# Designing a Minibinder Against a Bacterial HNH Endonuclease Family Protein

The target is an HNH endonuclease family protein from Bacteria; the sequence shown may be only one of its domains.

Target sequence: MILLHSYLYAGGDQNELFDNDIEIEHIFPKKWQDTNYDGWLYADAESYLERLGNKIPFEKKLNIQAGNGYFGVKKVKYSDSSVYEVKCLGNYYKNDWIKDDIEKREESMIDRLISFFKENL

Starting design, a minibinder of 68 residues: MSTKEKLEELLSGIRKELKEFTGGNTKEPFKKLKEKFDKFIKELSPEEKEEIRKRNGMTPEEIVSYVI

Here is the predicted structure of the unmutated complex.
Amino acid sequence: MILLHSYLYAGGDQNELFDNDIEIEHIFPKKWQDTNYDGWLYADAESYLERLGNKIPFEKKLNIQAGNGYFGVKKVKYSDSSVYEVKCLGNYYKNDWIKDDIEKREESMIDRLISFFKENL
Amino acid sequence: MSTKEKLEELLSGIRKELKEFTGGNTKEPFKKLKEKFDKFIKELSPEEKEEIRKRNGMTPEEIVSYVI
Repeated sequence: MILLHSYLYAGGDQNELFDNDIEIEHIFPKKWQDTNYDGWLYADAESYLERLGNKIPFEKKLNIQAGNGYFGVKKVKYSDSSVYEVKCLGNYYKNDWIKDDIEKREESMIDRLISFFKENL
Repeated sequence: MSTKEKLEELLSGIRKELKEFTGGNTKEPFKKLKEKFDKFIKELSPEEKEEIRKRNGMTPEEIVSYVI
């Protein structure tokens, strides 16, 4: 998981954090039920929570500080990250992180993985 | 089936498998995928493995382990 993100998103820029206290952050939060999140069906929220497009490596200390809020609240702390992809999420153009964002990120990650194996095997 | 055809067949299935892994089983999302690539690698000839190593600076096993 961490190596996948390091290669597929950061290329050579993400050398220094492999040995840090890294956790898997859920961009759409695990405690989504405790928030005012209109428009999500329960089955969809539960299913999308664990999608590849919703998970990202994130420093444990920053993850604690970001809390369990929705993306618009957490992205302030994402900007502090040394994980390249997380820092990019801190500058995401909108404050919502919904099904379509998860699906788009997931397809992009899968496309990069397929290209990597095509190119190197 | 040629080695390249076997690889293309394996790659064509990746999207479905990775999407299916999201249904609540979070612990080892790439294990099944890695097993399929390990099988593909075992079917490579020594000459094919050496070609990959020379081209990439990594063995086929190292290439798969790098991202999975």

Every structure and every binding outcome described here comes from computation; none has been measured.

## 1. Phenylalanine 30 to asparagine, with asparagine 56 to tyrosine

Problem: The starting design is the current lead. In its second helix, Phe30 lies against the target's Met1, Leu4 and Leu52. In its third helix, the side chain of Asn56 hydrogen-bonds to the backbone of the target's Asn120 and rests against that residue. One design makes both replacements. Is there any binding benefit from the pair?

Solution: None is predicted. The pair is a large liability, and the current lead stays. The model no longer settles on a reliable pose, so there are no new contacts to read. A likely reason is swapped polarity: a polar side chain now faces an oily patch, and a bulky aromatic ring stands where a small polar group made a hydrogen bond. The design can't say which replacement costs more.

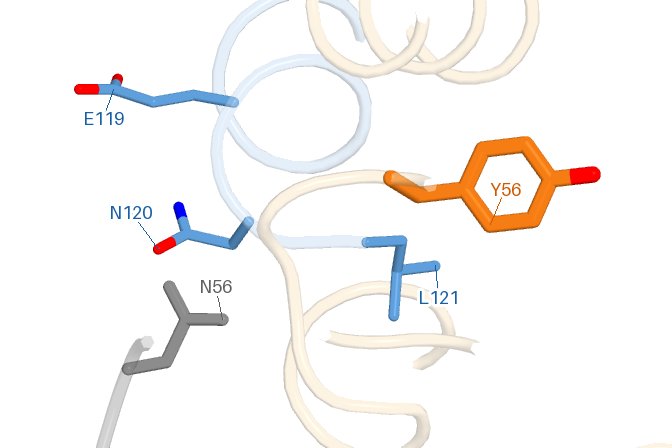
Close-up of asparagine 56 to tyrosine laid onto the earlier design's pose, with the old side chain gray, the new one orange, and the target's Glu119, Asn120 and Leu121 blue. These views use one predicted model apiece and draw its polar contacts as dashes; the text counts only contacts that most of the models share.

## 2. Serine 12 to lysine, with proline 29 to leucine

Problem: Ser12 is in the binder's first helix and Pro29 in its second. Neither has a lasting contact with the target in the current lead. Tell me plainly whether replacing both helps or harms the binder's binding.

Solution: It helps, by a plain margin in the predictions, and this design becomes the current lead. Leu29 now rests against the target's Leu52, while Lys12 still meets nothing on the target. Nearby, Arg15 reaches Ile114, Leu18 reaches Leu52 and Lys19 reaches Ile110. An oily leucine beside an oily leucine is a sensible source of the gain, but the two replacements arrive together, so the credit stays unassigned.

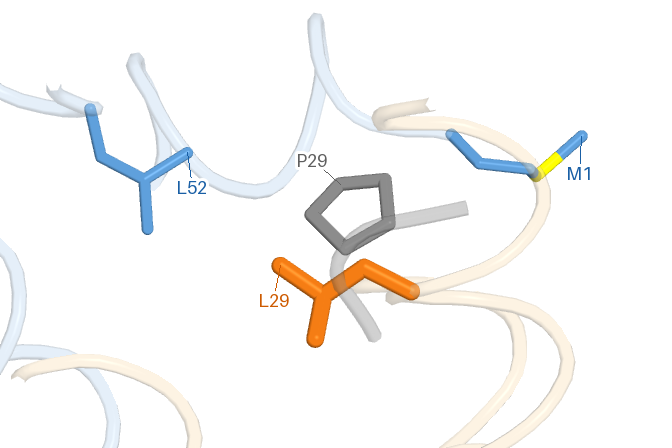
Close-up of proline 29 to leucine, with the target's Met1 and Leu52.

## 3. Glutamate 8 to proline, with leucine 11 to aspartate

Problem: Both residues are in the first helix. Glu8 forms a salt bridge with the target's Lys118, and Leu11 sits against Ile114 and Lys118. How does the double replacement change affinity for the target?

Solution: It probably lowers it, and by a lot. The current lead is kept. The predicted pose is unreliable, so the new side chains can't be assigned contacts. The likely trouble is that the pair removes a charge partner for Lys118 and puts a charged group where an oily one met Ile114. How the damage divides between the two is unknown.

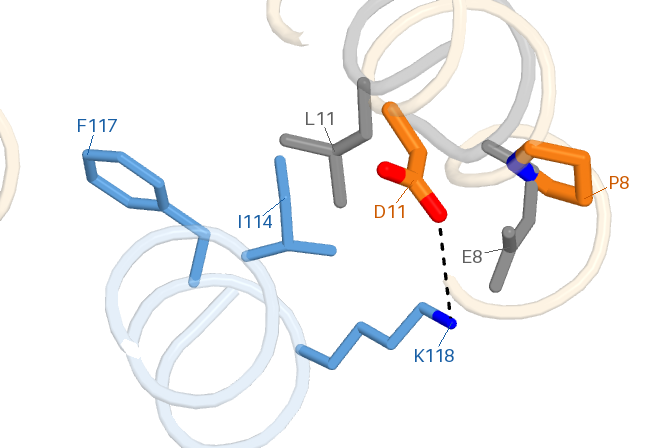
Close-up of leucine 11 to aspartate and glutamate 8 to proline, with the target's Ile114, Phe117 and Lys118.

## 4. Isoleucine 68 to leucine

Problem: Ile68 is the binder's last residue, in a loop after the fourth helix, and it lies against the target's Phe117. Where does the leucine variant stand relative to the current lead in terms of binding the target?

Solution: It is predicted to be level with the lead, which is not replaced. Leu68 rests against Phe117 just as Ile68 did. The two side chains are equally oily and the same size, which probably explains the tie.

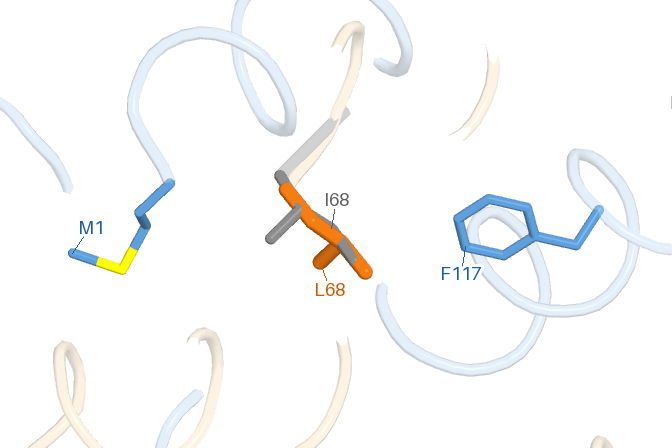
Close-up of isoleucine 68 to leucine, with the target's Met1 and Phe117.

## 5. Glycine 24 to arginine, with isoleucine 68 to leucine

Problem: Gly24 is in the loop between the first and second helices, where it makes only slight contact with the target's Lys55. Ile68 again sits against Phe117. Rate this pair of replacements as a modification to the binder's binding.

Solution: Beneficial, most likely, and plainly so; this design is the new current lead. Arg24 forms a salt bridge with the target's Glu50 and lies along it, and the backbone of neighboring Gly23 now hydrogen-bonds to Lys55. Leu68 keeps its place on Phe117. Since leucine 68 alone made no difference against this same lead, the gain most likely belongs to Arg24, whose positive charge suits the negative Glu50.

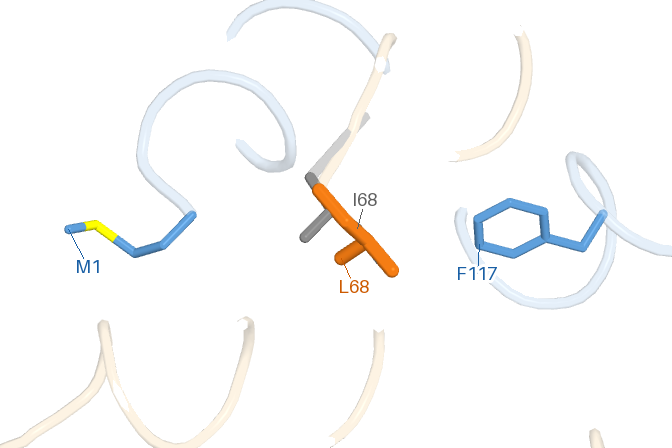
Close-up of isoleucine 68 to leucine, with the target's Met1 and Phe117.

## 6. Phenylalanine 37 to tyrosine

Problem: Phe37, in the second helix, rests against the target's Phe117 and Leu121. Is there any binding benefit from giving this ring a hydroxyl group?

Solution: No benefit and no harm, according to the prediction, so the current lead stays. Tyr37 holds the same two target residues, and Val64 in the fourth helix now also reaches Phe117. The aromatic ring is retained, which is probably why little changes.

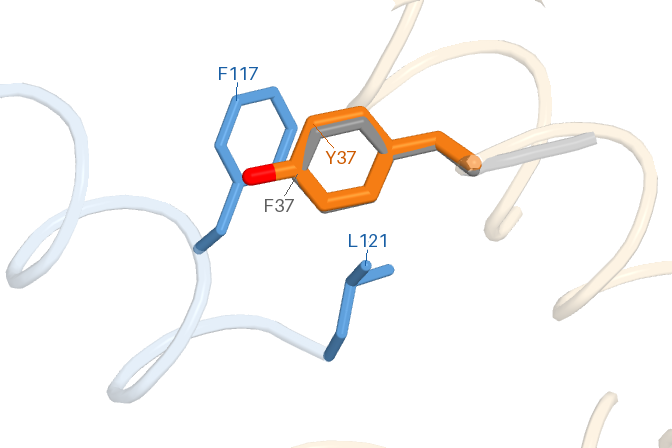
Close-up of phenylalanine 37 to tyrosine, with the target's Phe117 and Leu121.

## 7. Phenylalanine 21 to leucine

Problem: Phe21 is in the loop after the first helix, with its ring against the target's Leu52. Does the replacement help or harm the binder's binding?

Solution: It harms it, plainly though not drastically, in the model's estimate. The current lead stands. Leu21 has no lasting contact with the target. Leu18 also lets go of Leu52, Gly23 loses its backbone hydrogen bond to Lys55, and Arg24 no longer lies along Glu50. Leucine is smaller than phenylalanine and has no ring, so it may simply fill this spot too poorly.

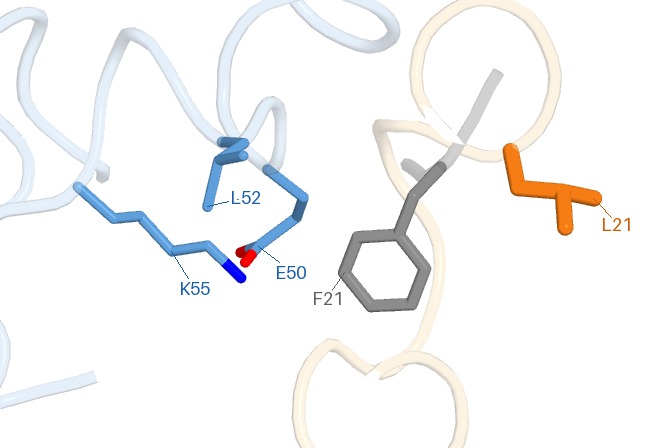
Close-up of phenylalanine 21 to leucine, with the target's Glu50, Leu52 and Lys55.

## 8. Glutamate 8 to tyrosine, with leucine 11 to tyrosine

Problem: In the first helix, Glu8 pairs with the target's Lys118 through a salt bridge, and Leu11 sits against Ile114 and Lys118. How does putting tyrosine at both positions change affinity for the target?

Solution: It probably lowers it severely, and the current lead remains. Tyr8 finds no lasting partner. Tyr11 touches Ile114, Lys118 and also Phe117, and a few contacts appear elsewhere, but Leu7 leaves Leu121 and Ile63 leaves Phe116 and Phe117. The missing charge pair and the added bulk may both matter; the design doesn't separate them.

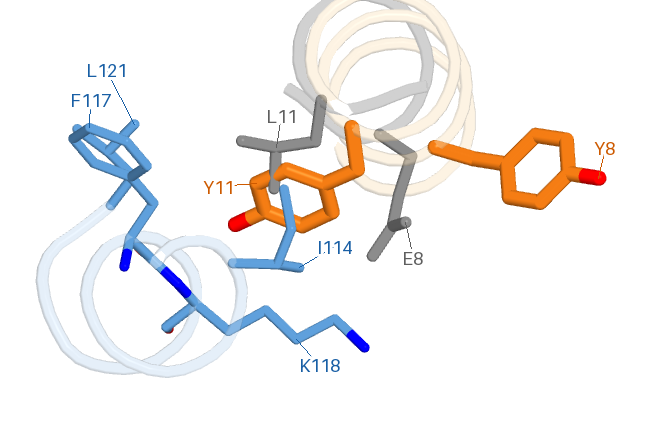
Close-up of leucine 11 to tyrosine and glutamate 8 to tyrosine, with the target's Ile114, Phe117, Lys118 and Leu121.

## 9. Tyrosine 66 to isoleucine

Problem: Tyr66, near the end of the fourth helix, only grazes the target's Leu3 and Phe116. Where does the isoleucine variant stand relative to the current lead?

Solution: Level with it, by prediction, so the lead is unchanged. Ile66 rests against Tyr7 and Phe116, Val64 gains Phe117, and Val67 gains Tyr7. Against that, Arg15 and Lys19 both lose their salt bridges with the target's Glu107. The oily gains and the lost charge pairs may roughly cancel.

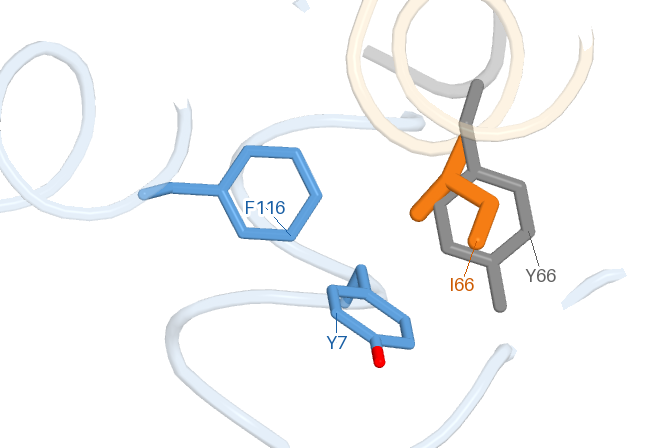
Close-up of tyrosine 66 to isoleucine, with the target's Tyr7 and Phe116.

## 10. Leucine 11 to phenylalanine, with leucine 18 to proline

Problem: Both leucines are in the first helix. Leu11 lies against the target's Ile114 and Lys118, and Leu18 against Leu52 and Ile110. Rate the double replacement as a modification to the binder's binding.

Solution: Harmful, most likely, and strongly so; the current lead is kept. The whole binder shifts in its predicted pose. Phe11 still meets Ile114 and Lys118 and adds Phe117, but Pro18 has no lasting contact. Arg15 and Lys19 lose their salt bridges with Glu107, while Asn25 and Thr26 pick up contacts with Glu50. The loss of Leu18's oily contacts is a likely factor, though the larger side chain at position 11 can't be cleared.

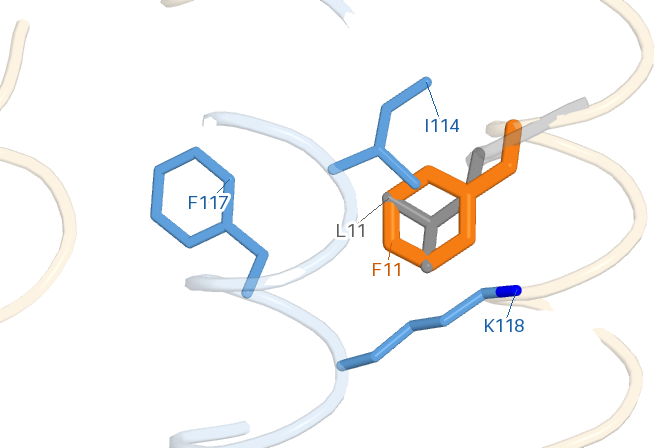
Close-up of leucine 11 to phenylalanine, with the old binder laid onto the new pose and the target's Ile114, Phe117 and Lys118.

## 11. Leucine 18 to alanine

Problem: Here Leu18, which sits against the target's Leu52 and Ile110, is replaced alone. Is there any binding benefit from the smaller side chain?

Solution: None is expected. It's a plain liability, and the current lead stays. Ala18 still meets Ile110 but no longer reaches Leu52, and Phe21 loses Leu52 as well. Alanine is probably too small to cover this oily patch.

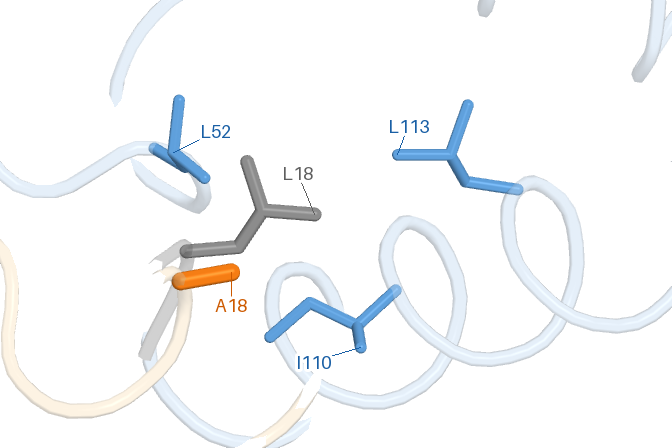
Close-up of leucine 18 to alanine, with the target's Leu52, Ile110 and Leu113.

## 12. Arginine 55 to glutamate, with valine 64 to isoleucine

Problem: In the third helix, the side chain of Arg55 hydrogen-bonds to the backbone of the target's Asn120 and Leu121. In the fourth, Val64 lightly meets Phe117 and Leu121. Does this pair help or harm the binder's binding?

Solution: Neither, really, as far as the predictions show, and the current lead holds. Glu55 has no lasting contact, and Ile64 only skims Phe117. The contacts alone don't explain why losing two hydrogen bonds costs nothing. Arg55 may contribute little, or Ile64 may make up for it.

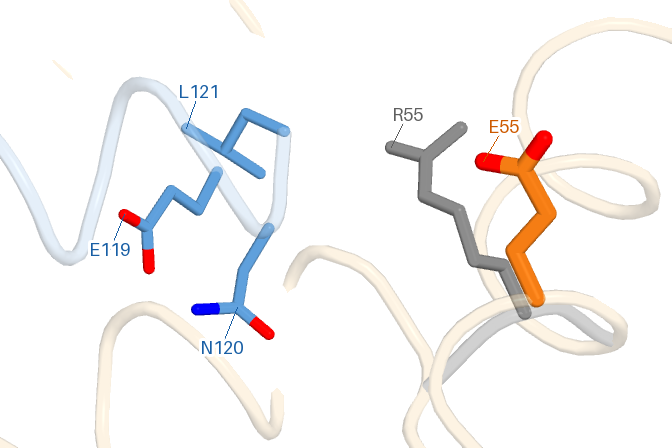
Close-up of arginine 55 to glutamate, with the target's Glu119, Asn120 and Leu121.

## 13. Arginine 55 to valine, with asparagine 56 to leucine

Problem: These neighbors in the third helix both hydrogen-bond through their side chains to the target's backbone, Arg55 at Asn120 and Leu121, and Asn56 at Asn120. Asn56 also rests against Asn120. How does making both oily change affinity for the target?

Solution: It probably lowers it sharply, so the current lead is retained. No dependable pose emerges, and the new contacts can't be read. Two polar side chains that made hydrogen bonds give way to two that can't, which is a likely cause. The shared result doesn't show which one matters more.

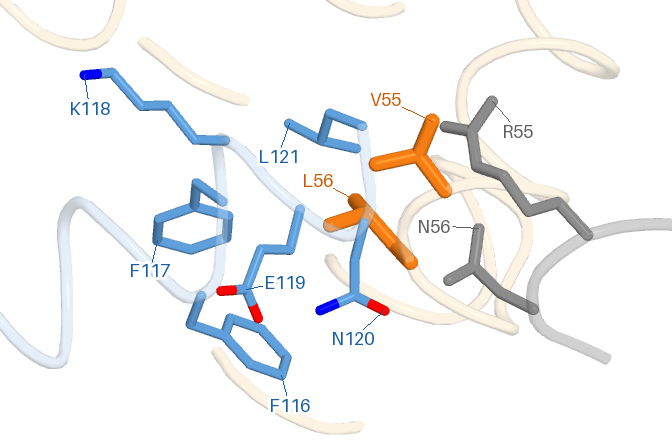
Close-up of asparagine 56 to leucine and arginine 55 to valine laid onto the earlier design's pose, with the target's Phe116, Phe117, Lys118, Glu119, Asn120 and Leu121.

## 14. Threonine 22 to aspartate

Problem: Thr22, in the loop after the first helix, has slight contact with the target's Ser47, Glu50 and Arg51. Where does the aspartate variant stand relative to the current lead?

Solution: Behind it, by a plain predicted margin, and the lead is unchanged. Asp22 keeps no lasting contact. Arg15 and Lys19 lose their salt bridges with Glu107, and Leu18 loses Leu52. A negative charge placed near the negative Glu50 is a plausible reason, even with Arg51 close by.

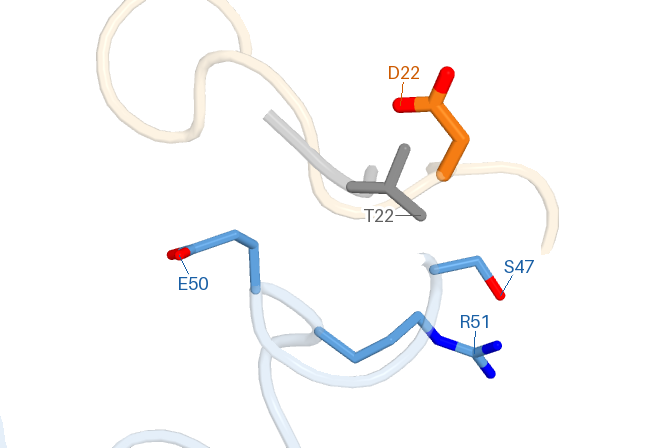
Close-up of threonine 22 to aspartate, with the target's Ser47, Glu50 and Arg51.

## 15. Tyrosine 66 to lysine

Problem: The current lead still has Tyr66 in the fourth helix, grazing the target's Leu3 and Phe116. Rate lysine here as a modification to the binder's binding.

Solution: Beneficial, most likely, by a plain margin, and this design takes over as the current lead. Lys66 lies against Tyr7. Thr26 gains Lys55, Val64 gains Phe117, and the backbone of Val67 hydrogen-bonds to the backbone of Leu4, while Lys19 leaves Ile110. Isoleucine 66 also met Tyr7 without any gain, so that contact alone doesn't explain the result. The new backbone bond may contribute.

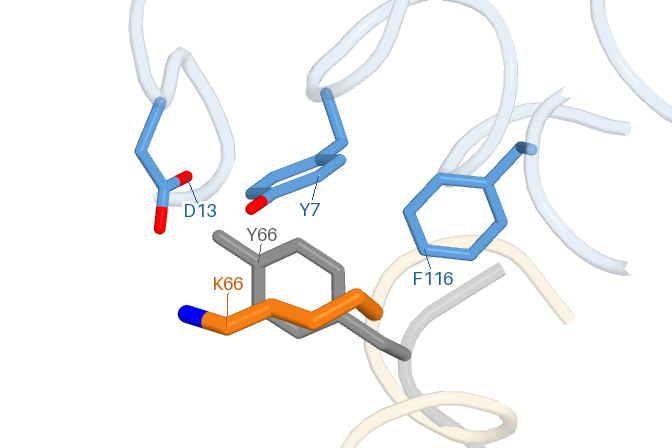
Close-up of tyrosine 66 to lysine, with the target's Tyr7, Asp13 and Phe116.

## 16. Isoleucine 52 to valine

Problem: Ile52, in the third helix, rests against the target's Leu121. Is there any binding benefit from trimming it to valine?

Solution: No benefit and no harm are predicted, and the current lead stays in place. Val52 meets Asn120 and Leu121 only lightly. Valine is slightly smaller but just as oily, which may be why the change passes unnoticed.

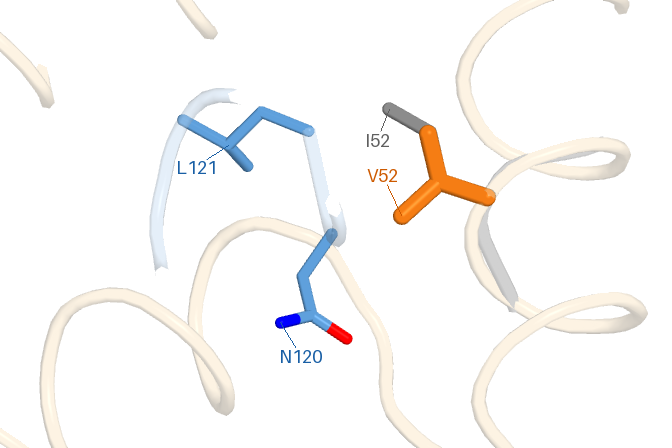
Close-up of isoleucine 52 to valine, with the target's Asn120 and Leu121.

## The overall best design

The best design is the one with lysine 66. It also carries lysine 12, leucine 29, arginine 24 and leucine 68, and it is predicted to bind far better than the starting design.

Best design: MSTKEKLEELLKGIRKELKEFTGRNTKELFKKLKEKFDKFIKELSPEEKEEIRKRNGMTPEEIVSKVL

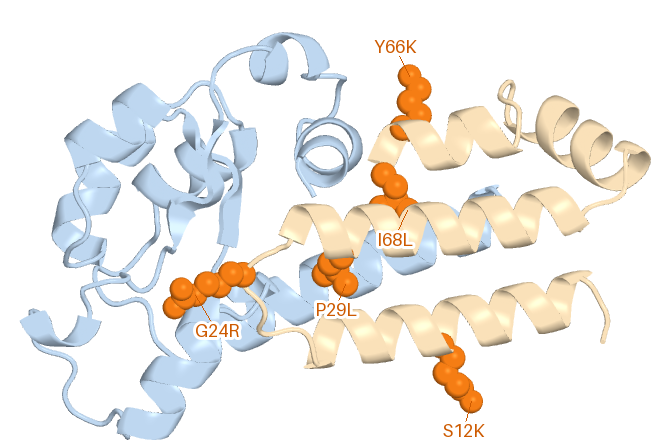
The whole final complex, with the target pale blue, the binder pale orange, and the side chains that differ from the start shown as orange spheres.

## What this target wants from a binder

The predictions favor an oily core with well-matched charges around it. In the first helix, keep leucine at 18, since alanine alone is worse. Leucine is also the safest choice at 11: aspartate, tyrosine and phenylalanine all appear in much weaker designs, though never alone. Glu8 suits the target's Lys118, but its two replacements were likewise tested only in pairs.

In the loop that follows, position 21 wants phenylalanine to cover Leu52. Position 24 favors arginine, facing Glu50, and position 22 should not carry a negative charge. In the second helix, an aromatic ring serves at 37, with or without a hydroxyl, and an oily side chain looks right at 29 and 30, although both were changed only alongside other residues.

In the third helix, keep asparagine at 56. Both designs that lose it fare much worse, each with a second replacement that may share the blame. Arg55 looks less critical, and position 52 accepts either isoleucine or valine. At the far end, 68 accepts isoleucine or leucine against Phe117, while 66 favors lysine over tyrosine or isoleucine, for reasons the contacts only partly show.

Above all, avoid shrinking or charging the side chains that cover the target's oily patches, and be wary of adding bulk there: extra contacts at position 11 came with no predicted gain.